A tryptophan, flanked on its helix by small alanines and joined at the surface by a phenylalanine, marks this site on the toxin RelE from Alphaproteobacteria. Facing it is a minibinder of 64 residues in three helices. All structures and binding effects described here are computed predictions, and nothing has been measured.

Target sequence: MQIVSKKTLVAFWTRHPQAKGPLTAWYLAVDKVEWKTSADIKNQFGANVDFVSDNRAIFDIAGNKYRVIVHVSYTYKRVLIKFVGTHAEYAR

Starting binder: NEQERKFKRAVVKLATAVIMAKDEEKAEYYLLMLEYVEKNREKVPEKVVEEALEIVEEVKKANQ

This is the structural model for those sequences.
Amino acid sequence: MQIVSKKTLVAFWTRHPQAKGPLTAWYLAVDKVEWKTSADIKNQFGANVDFVSDNRAIFDIAGNKYRVIVHVSYTYKRVLIKFVGTHAEYAR
Amino acid sequence: NEQERKFKRAVVKLATAVIMAKDEEKAEYYLLMLEYVEKNREKVPEKVVEEALEIVEEVKKANQ
């Protein structure tokens, strides 16, 4: 999948250095695959992903420390990062 | 090519294991393995791909 807004990840882990490893791993895991449906995402990430809709997913990263929210285009094979934050920031 | 397929499988599996791991020490270990695979893109042994697959399955079991 093509990931749009890597800058959002970089900005976040600049403020939260411990997040760099896990978020880099997330970036690689998504960059190296193609998703045809939301089922492909669920099969890959299991309990670490929840769906608001077929095109909007919430990732739980590093043992519930961080959240990444994305919009997914299955037609264009594209992932738009909508939110990156700590669990506390997301809960607001 | 076959070497690129091995590289992609190892990267995807190790990266997934890093995300899913609840134990911070295990997550750091998987991240080091991922870095090794990234640096050795053209020489990923089949054994490393097999280990990556086993690691992901172990992590998924532990999260149940």

At the outset, binder helix 1 lays Val12, Ala15, Val18, Ile19 and Met20 across a surface that includes the target's Ala25, Trp26, Ala29, Val33 and Phe45. Helix 2 adds Leu31 and Leu34, while Lys60 of helix 3 hydrogen-bonds to the backbone of target Asn43. Each step mutates the incumbent, the best binder so far, and is judged against it.

The first step, Leu34→Phe in helix 2, is predicted to diminish binding. The leucine rests against target Ala25 and Leu28, whereas the variant has no reliable placement on the target. A rigid aromatic ring may fit poorly so close to the target helix. The starting design remains the incumbent.

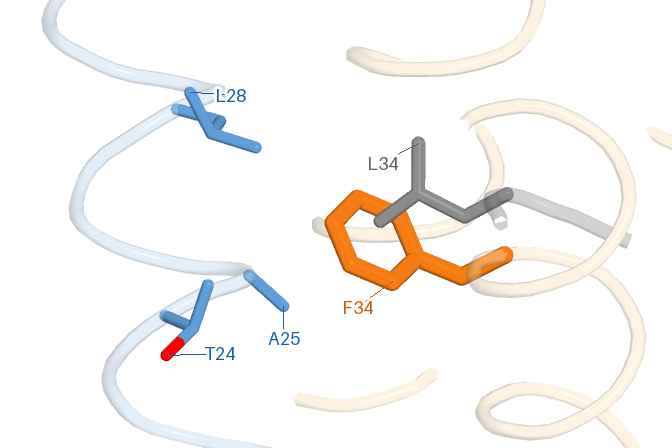
Binder Leu34→Phe, with the old side chain in gray, the new one in orange, and target Thr24, Ala25 and Leu28 in blue. In every panel, a dashed line is a polar contact in that particular model; some don't hold up in repeat predictions, and the text doesn't count them.

Ile19→Val in helix 1 is predicted to boost binding greatly. Valine keeps the isoleucine's contacts with target Ala25, Trp26 and Phe45, adds Ile61, and makes a backbone hydrogen bond with Ala62. Binder Ala21 forms another with target Gly63, and binder Val11 and Thr16 gain contacts as Leu34 loosens. Shedding one carbon probably lets the helix settle close enough for the backbones to pair. This variant becomes the incumbent.

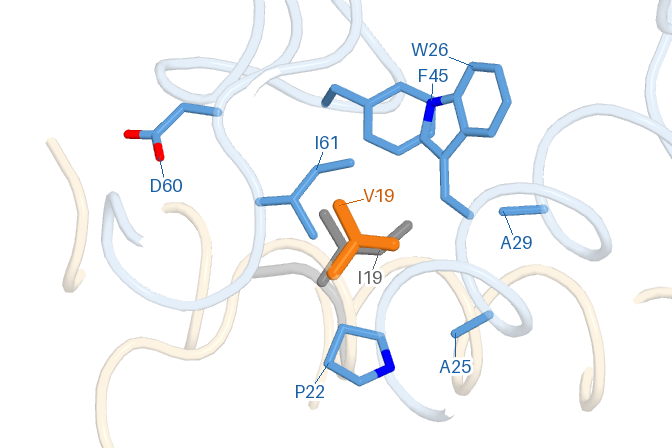
Binder Ile19→Val among target Ala25, Trp26, Phe45 and Ile61.

Together, Lys22→Ser in the loop after helix 1 and Glu38→Phe in helix 2 are predicted to diminish binding sharply. In the incumbent, the lysine lies against target Gly63 and the glutamate grazes target Leu28. The variant finds no dependable binding position, so the cause cannot be traced to either mutation. Both are dropped.

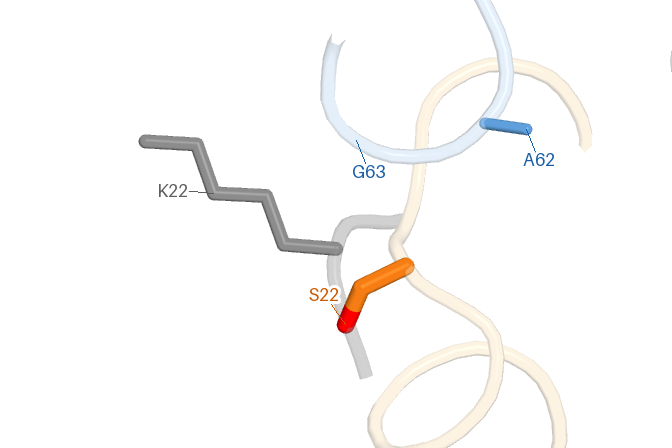
Binder Lys22→Ser beside target Ala62 and Gly63.

The next step pairs Val19→Tyr with Lys60→Leu, and predicted binding is greatly diminished. No trustworthy complex emerges. Tyrosine may be too large for the valine's place by target Trp26 and Phe45, and a leucine side chain cannot make the lysine's hydrogen bond to target Asn43. Either could be responsible, and the incumbent stands.

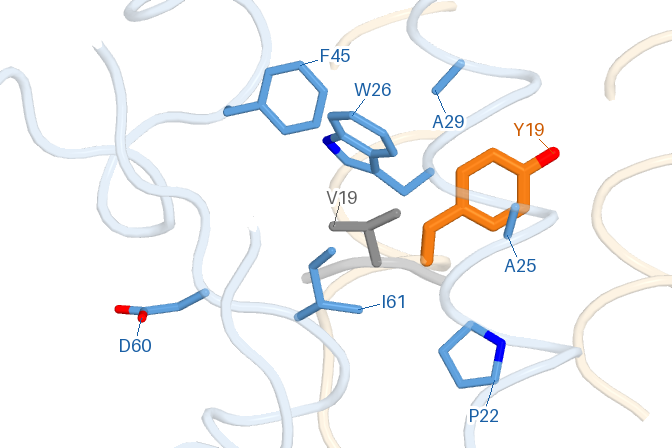
Binder Val19→Tyr with target Ala25, Trp26, Phe45 and Ile61.

Combining Glu38→Leu with Val56→Tyr in helix 3 is predicted to boost binding. Leu38 settles against target Leu28, a hydrophobic partner that the glutamate only brushed. Where Val56 had no consistent contact, the longer tyrosine leans on target Gln44 and hydrogen-bonds to the backbone of Asn43 and Gln44. Binder Val11 and Lys60 give up some packing. Either mutation could supply the gain, and both pass into the new incumbent.

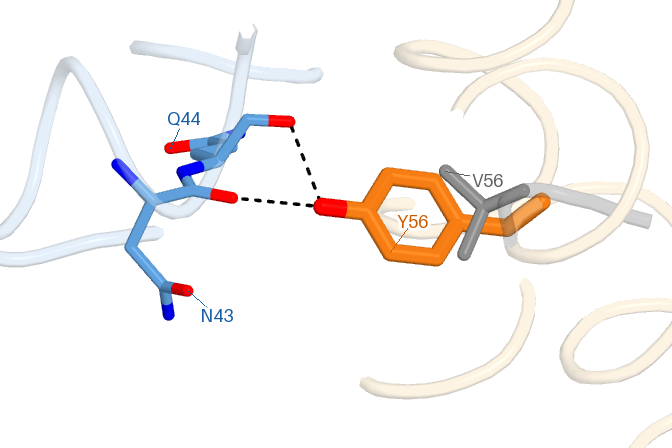
Binder Val56→Tyr next to target Asn43 and Gln44.

With Ala15→Val and Lys22→Ala, binding is predicted to diminish steeply. Val15 still meets target Ala25 and Ala29, but Ala22 only skims the target loop around Gly63, where the lysine rested. The binder shifts, bringing helix 3 to target Leu28 and Lys32 while parting Val19 from target Phe45 and breaking Ala21's backbone hydrogen bond. Extra bulk under helix 1 or lost support at the loop could explain the movement. Neither mutation is kept.

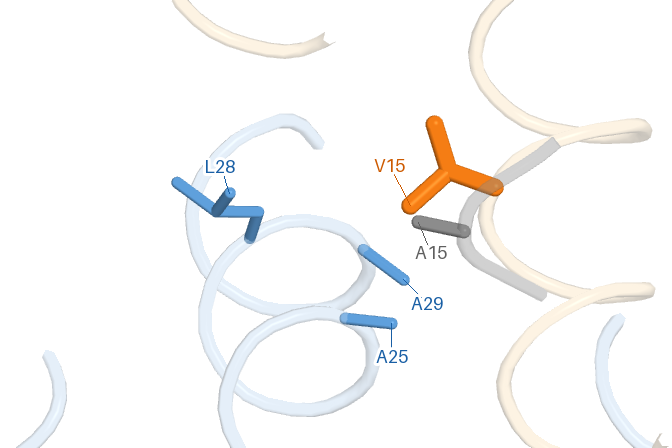
Binder Ala15→Val facing target Ala25, Leu28 and Ala29.

Val19→Leu plus Leu34→Lys is predicted to diminish binding severely, so the incumbent holds. The variant cannot be placed with confidence. Leucine may crowd the space by target Trp26, while lysine brings a charge to a position bordering the target's nonpolar Ala25 and Leu28. This step cannot separate the two effects.

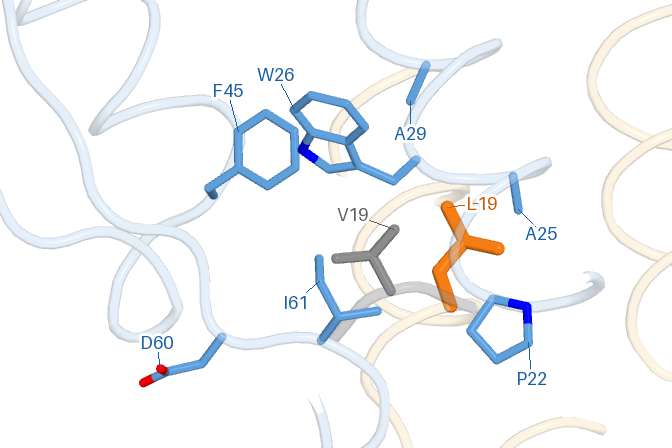
Binder Val19→Leu amid target Ala25, Trp26, Phe45 and Ile61.

On its own, Met20→Glu at the end of helix 1 is predicted to diminish binding greatly. Methionine lies across target Phe45 and Asn48, and its replacement leaves no convincing bound arrangement. Burying a carboxylate against an aromatic ring is probably costly. Methionine stays.

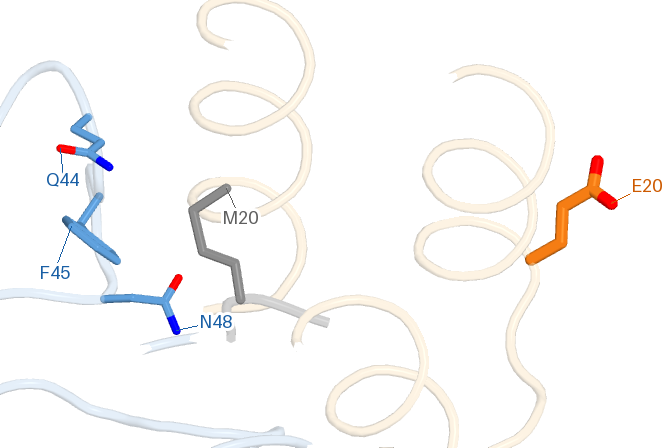
Binder Met20→Glu, overlaid on the incumbent's pose, near target Gln44, Phe45 and Asn48.

Lys60→Arg leaves predicted binding essentially unchanged. Both long, positive side chains hydrogen-bond to the backbone of target Asn43, so they appear to do the same job. The incumbent keeps its lysine.

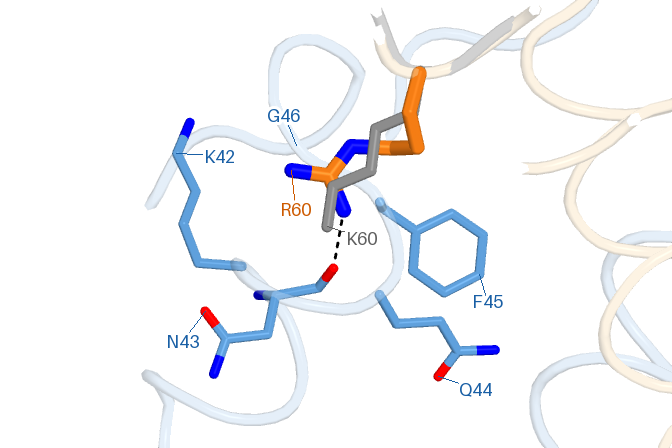
Binder Lys60→Arg alongside the target segment from Lys42 to Gly46.

When the mutation is Met20→Gln, predicted binding diminishes sharply. Glutamine is uncharged and close to methionine in length, yet it too yields no reliable complex. Charge alone therefore seems not to explain the glutamate result, and target Phase45 more likely needs a nonpolar partner. The mutation is discarded.

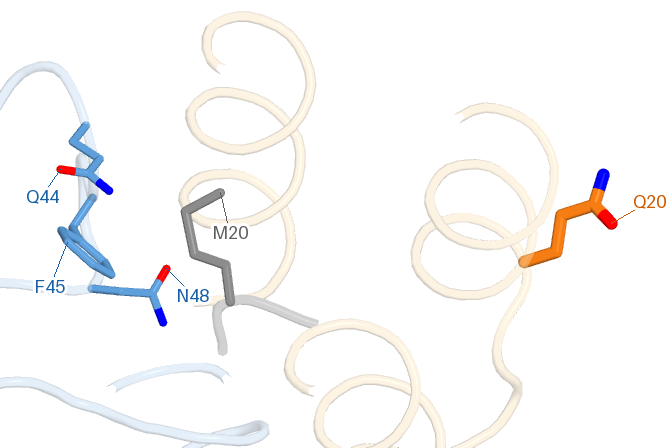
Binder Met20→Gln, superimposed on the incumbent's pose, with target Gln44, Phe45 and Asn48.

Lys8→Arg in helix 1, made alongside Leu38→Glu, is predicted to diminish binding greatly. Lys8 has only a glancing contact with target Lys32, whereas Leu38 sits against target Leu28. Losing that hydrophobic pairing is a plausible cause, but the variant has no dependable placement, and earlier designs docked with Glu38. The incumbent is unchanged.

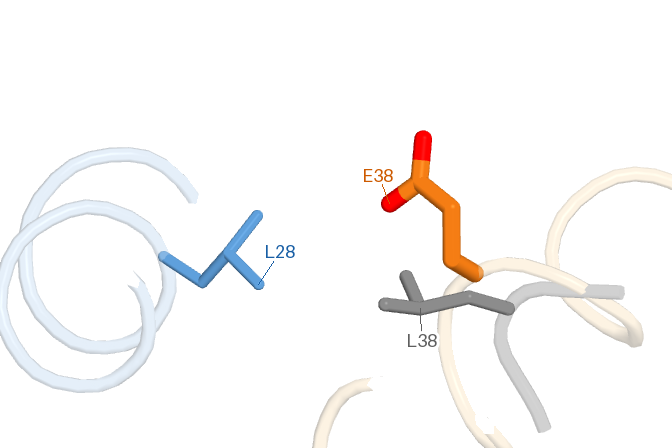
Binder Leu38→Glu, laid onto the incumbent's pose, by target Leu28.

The pair Met20→Leu and Leu31→Val is predicted to diminish binding. Leu20 preserves the contacts with target Phe45 and Asn48, but the shorter Val31 no longer holds target Gly21, and binder Leu38 loses target Leu28. This suggests a looser helix 2, although neither mutation is tested alone. Both are set aside.

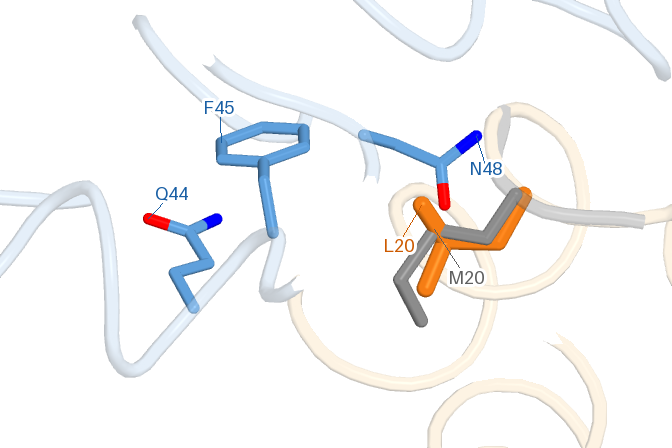
Binder Met20→Leu near target Gln44, Phe45 and Asn48.

In the binder's loop, Ala21→Ile is predicted to diminish binding steeply. The backbone hydrogen bond to target Gly63 disappears, and isoleucine merely brushes target Ala62 and Gly63. A bulky, β-branched side chain may disfavor the loop shape that the bond requires. Alanine is retained.

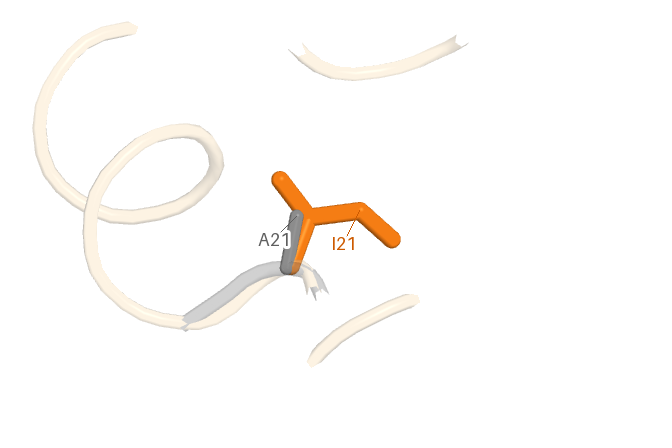
Binder Ala21→Ile, with no target residue close enough to be drawn.

Predicted binding is about the same after Leu34→Met. The flexible methionine makes fuller contact with target Ala25 and Leu28, and binder Val11 regains target Lys32. These added contacts do not explain the flat result, and leucine stays.

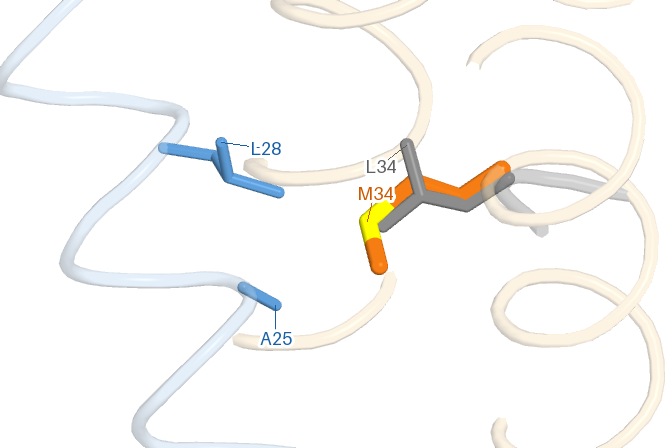
Binder Leu34→Met opposite target Ala25 and Leu28.

Ala27→Arg in helix 2 is predicted to boost binding. Alanine has no lasting contact with the target, while arginine stretches out to lie against target Ala62. Its charge comes near the similarly positive target Lys65, but the new packing apparently outweighs any repulsion. The variant takes over as incumbent.

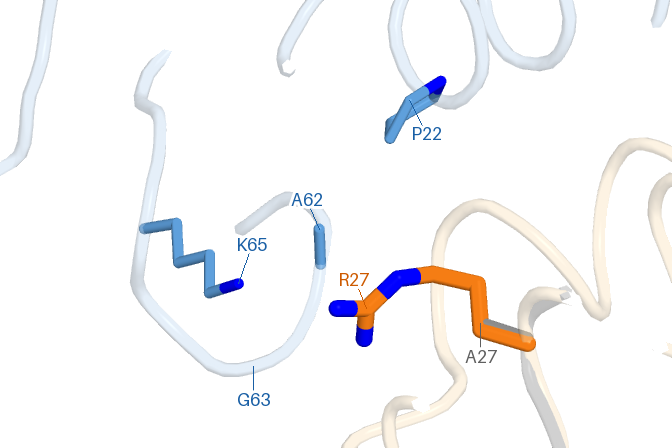
Binder Ala27→Arg with target Pro22, Ala62, Gly63 and Lys65.

Back in helix 1, Val19→Ala is predicted to diminish binding greatly. Alanine retains target Ala25, Trp26 and the backbone bond to Ala62, but falls short of Phe45 and Ile61. The binder shifts, making some new contacts while Ala15, Lys22 and Arg27 lose old ones. The pocket seems underfilled, and valine is kept.

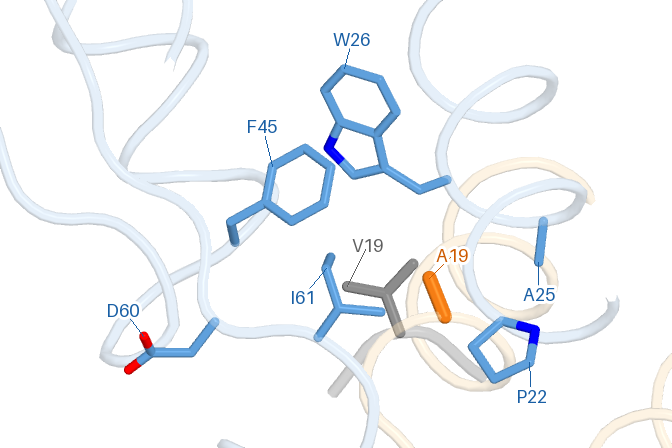
Binder Val19→Ala among target Ala25, Trp26, Phe45 and Ile61.

The best design overall carries Ile19→Val, Ala27→Arg, Glu38→Leu and Val56→Tyr. Its complex is modelled with confidence, and it is predicted to bind far better than the start.

Final binder: NEQERKFKRAVVKLATAVVMAKDEEKREYYLLMLEYVLKNREKVPEKVVEEALEIYEEVKKANQ

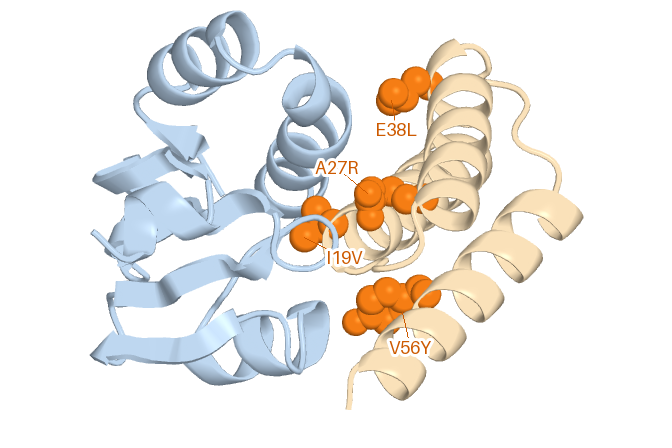
The whole final complex, with the target in pale blue, the binder in pale orange, and side chains that differ from the start as orange spheres.

Above all, the predictions favor a closely sized hydrophobic residue at binder position 19, against target Trp26, Phe45 and Ile61, where valine fares far better than isoleucine or alanine. Beside it, they favor nonpolar Met20 over target Phe45 and a small Ala21 in the loop. Binder Ala15, Lys22 and Leu31 also look worth keeping, though each is tested only in a pair.

Around this core, the predictions favor binder side chains that reach the target: Arg27 toward target Ala62 and, jointly, Leu38 on target Leu28 and Tyr56 at target Asn43 and Gln44. Binder position 34 accepts leucine or methionine, and position 60 lysine or arginine. The choices they disfavor are glutamate or glutamine at 20, a bulky isoleucine at 21, a phenylalanine ring at 34, and a side chain larger or smaller than valine at 19.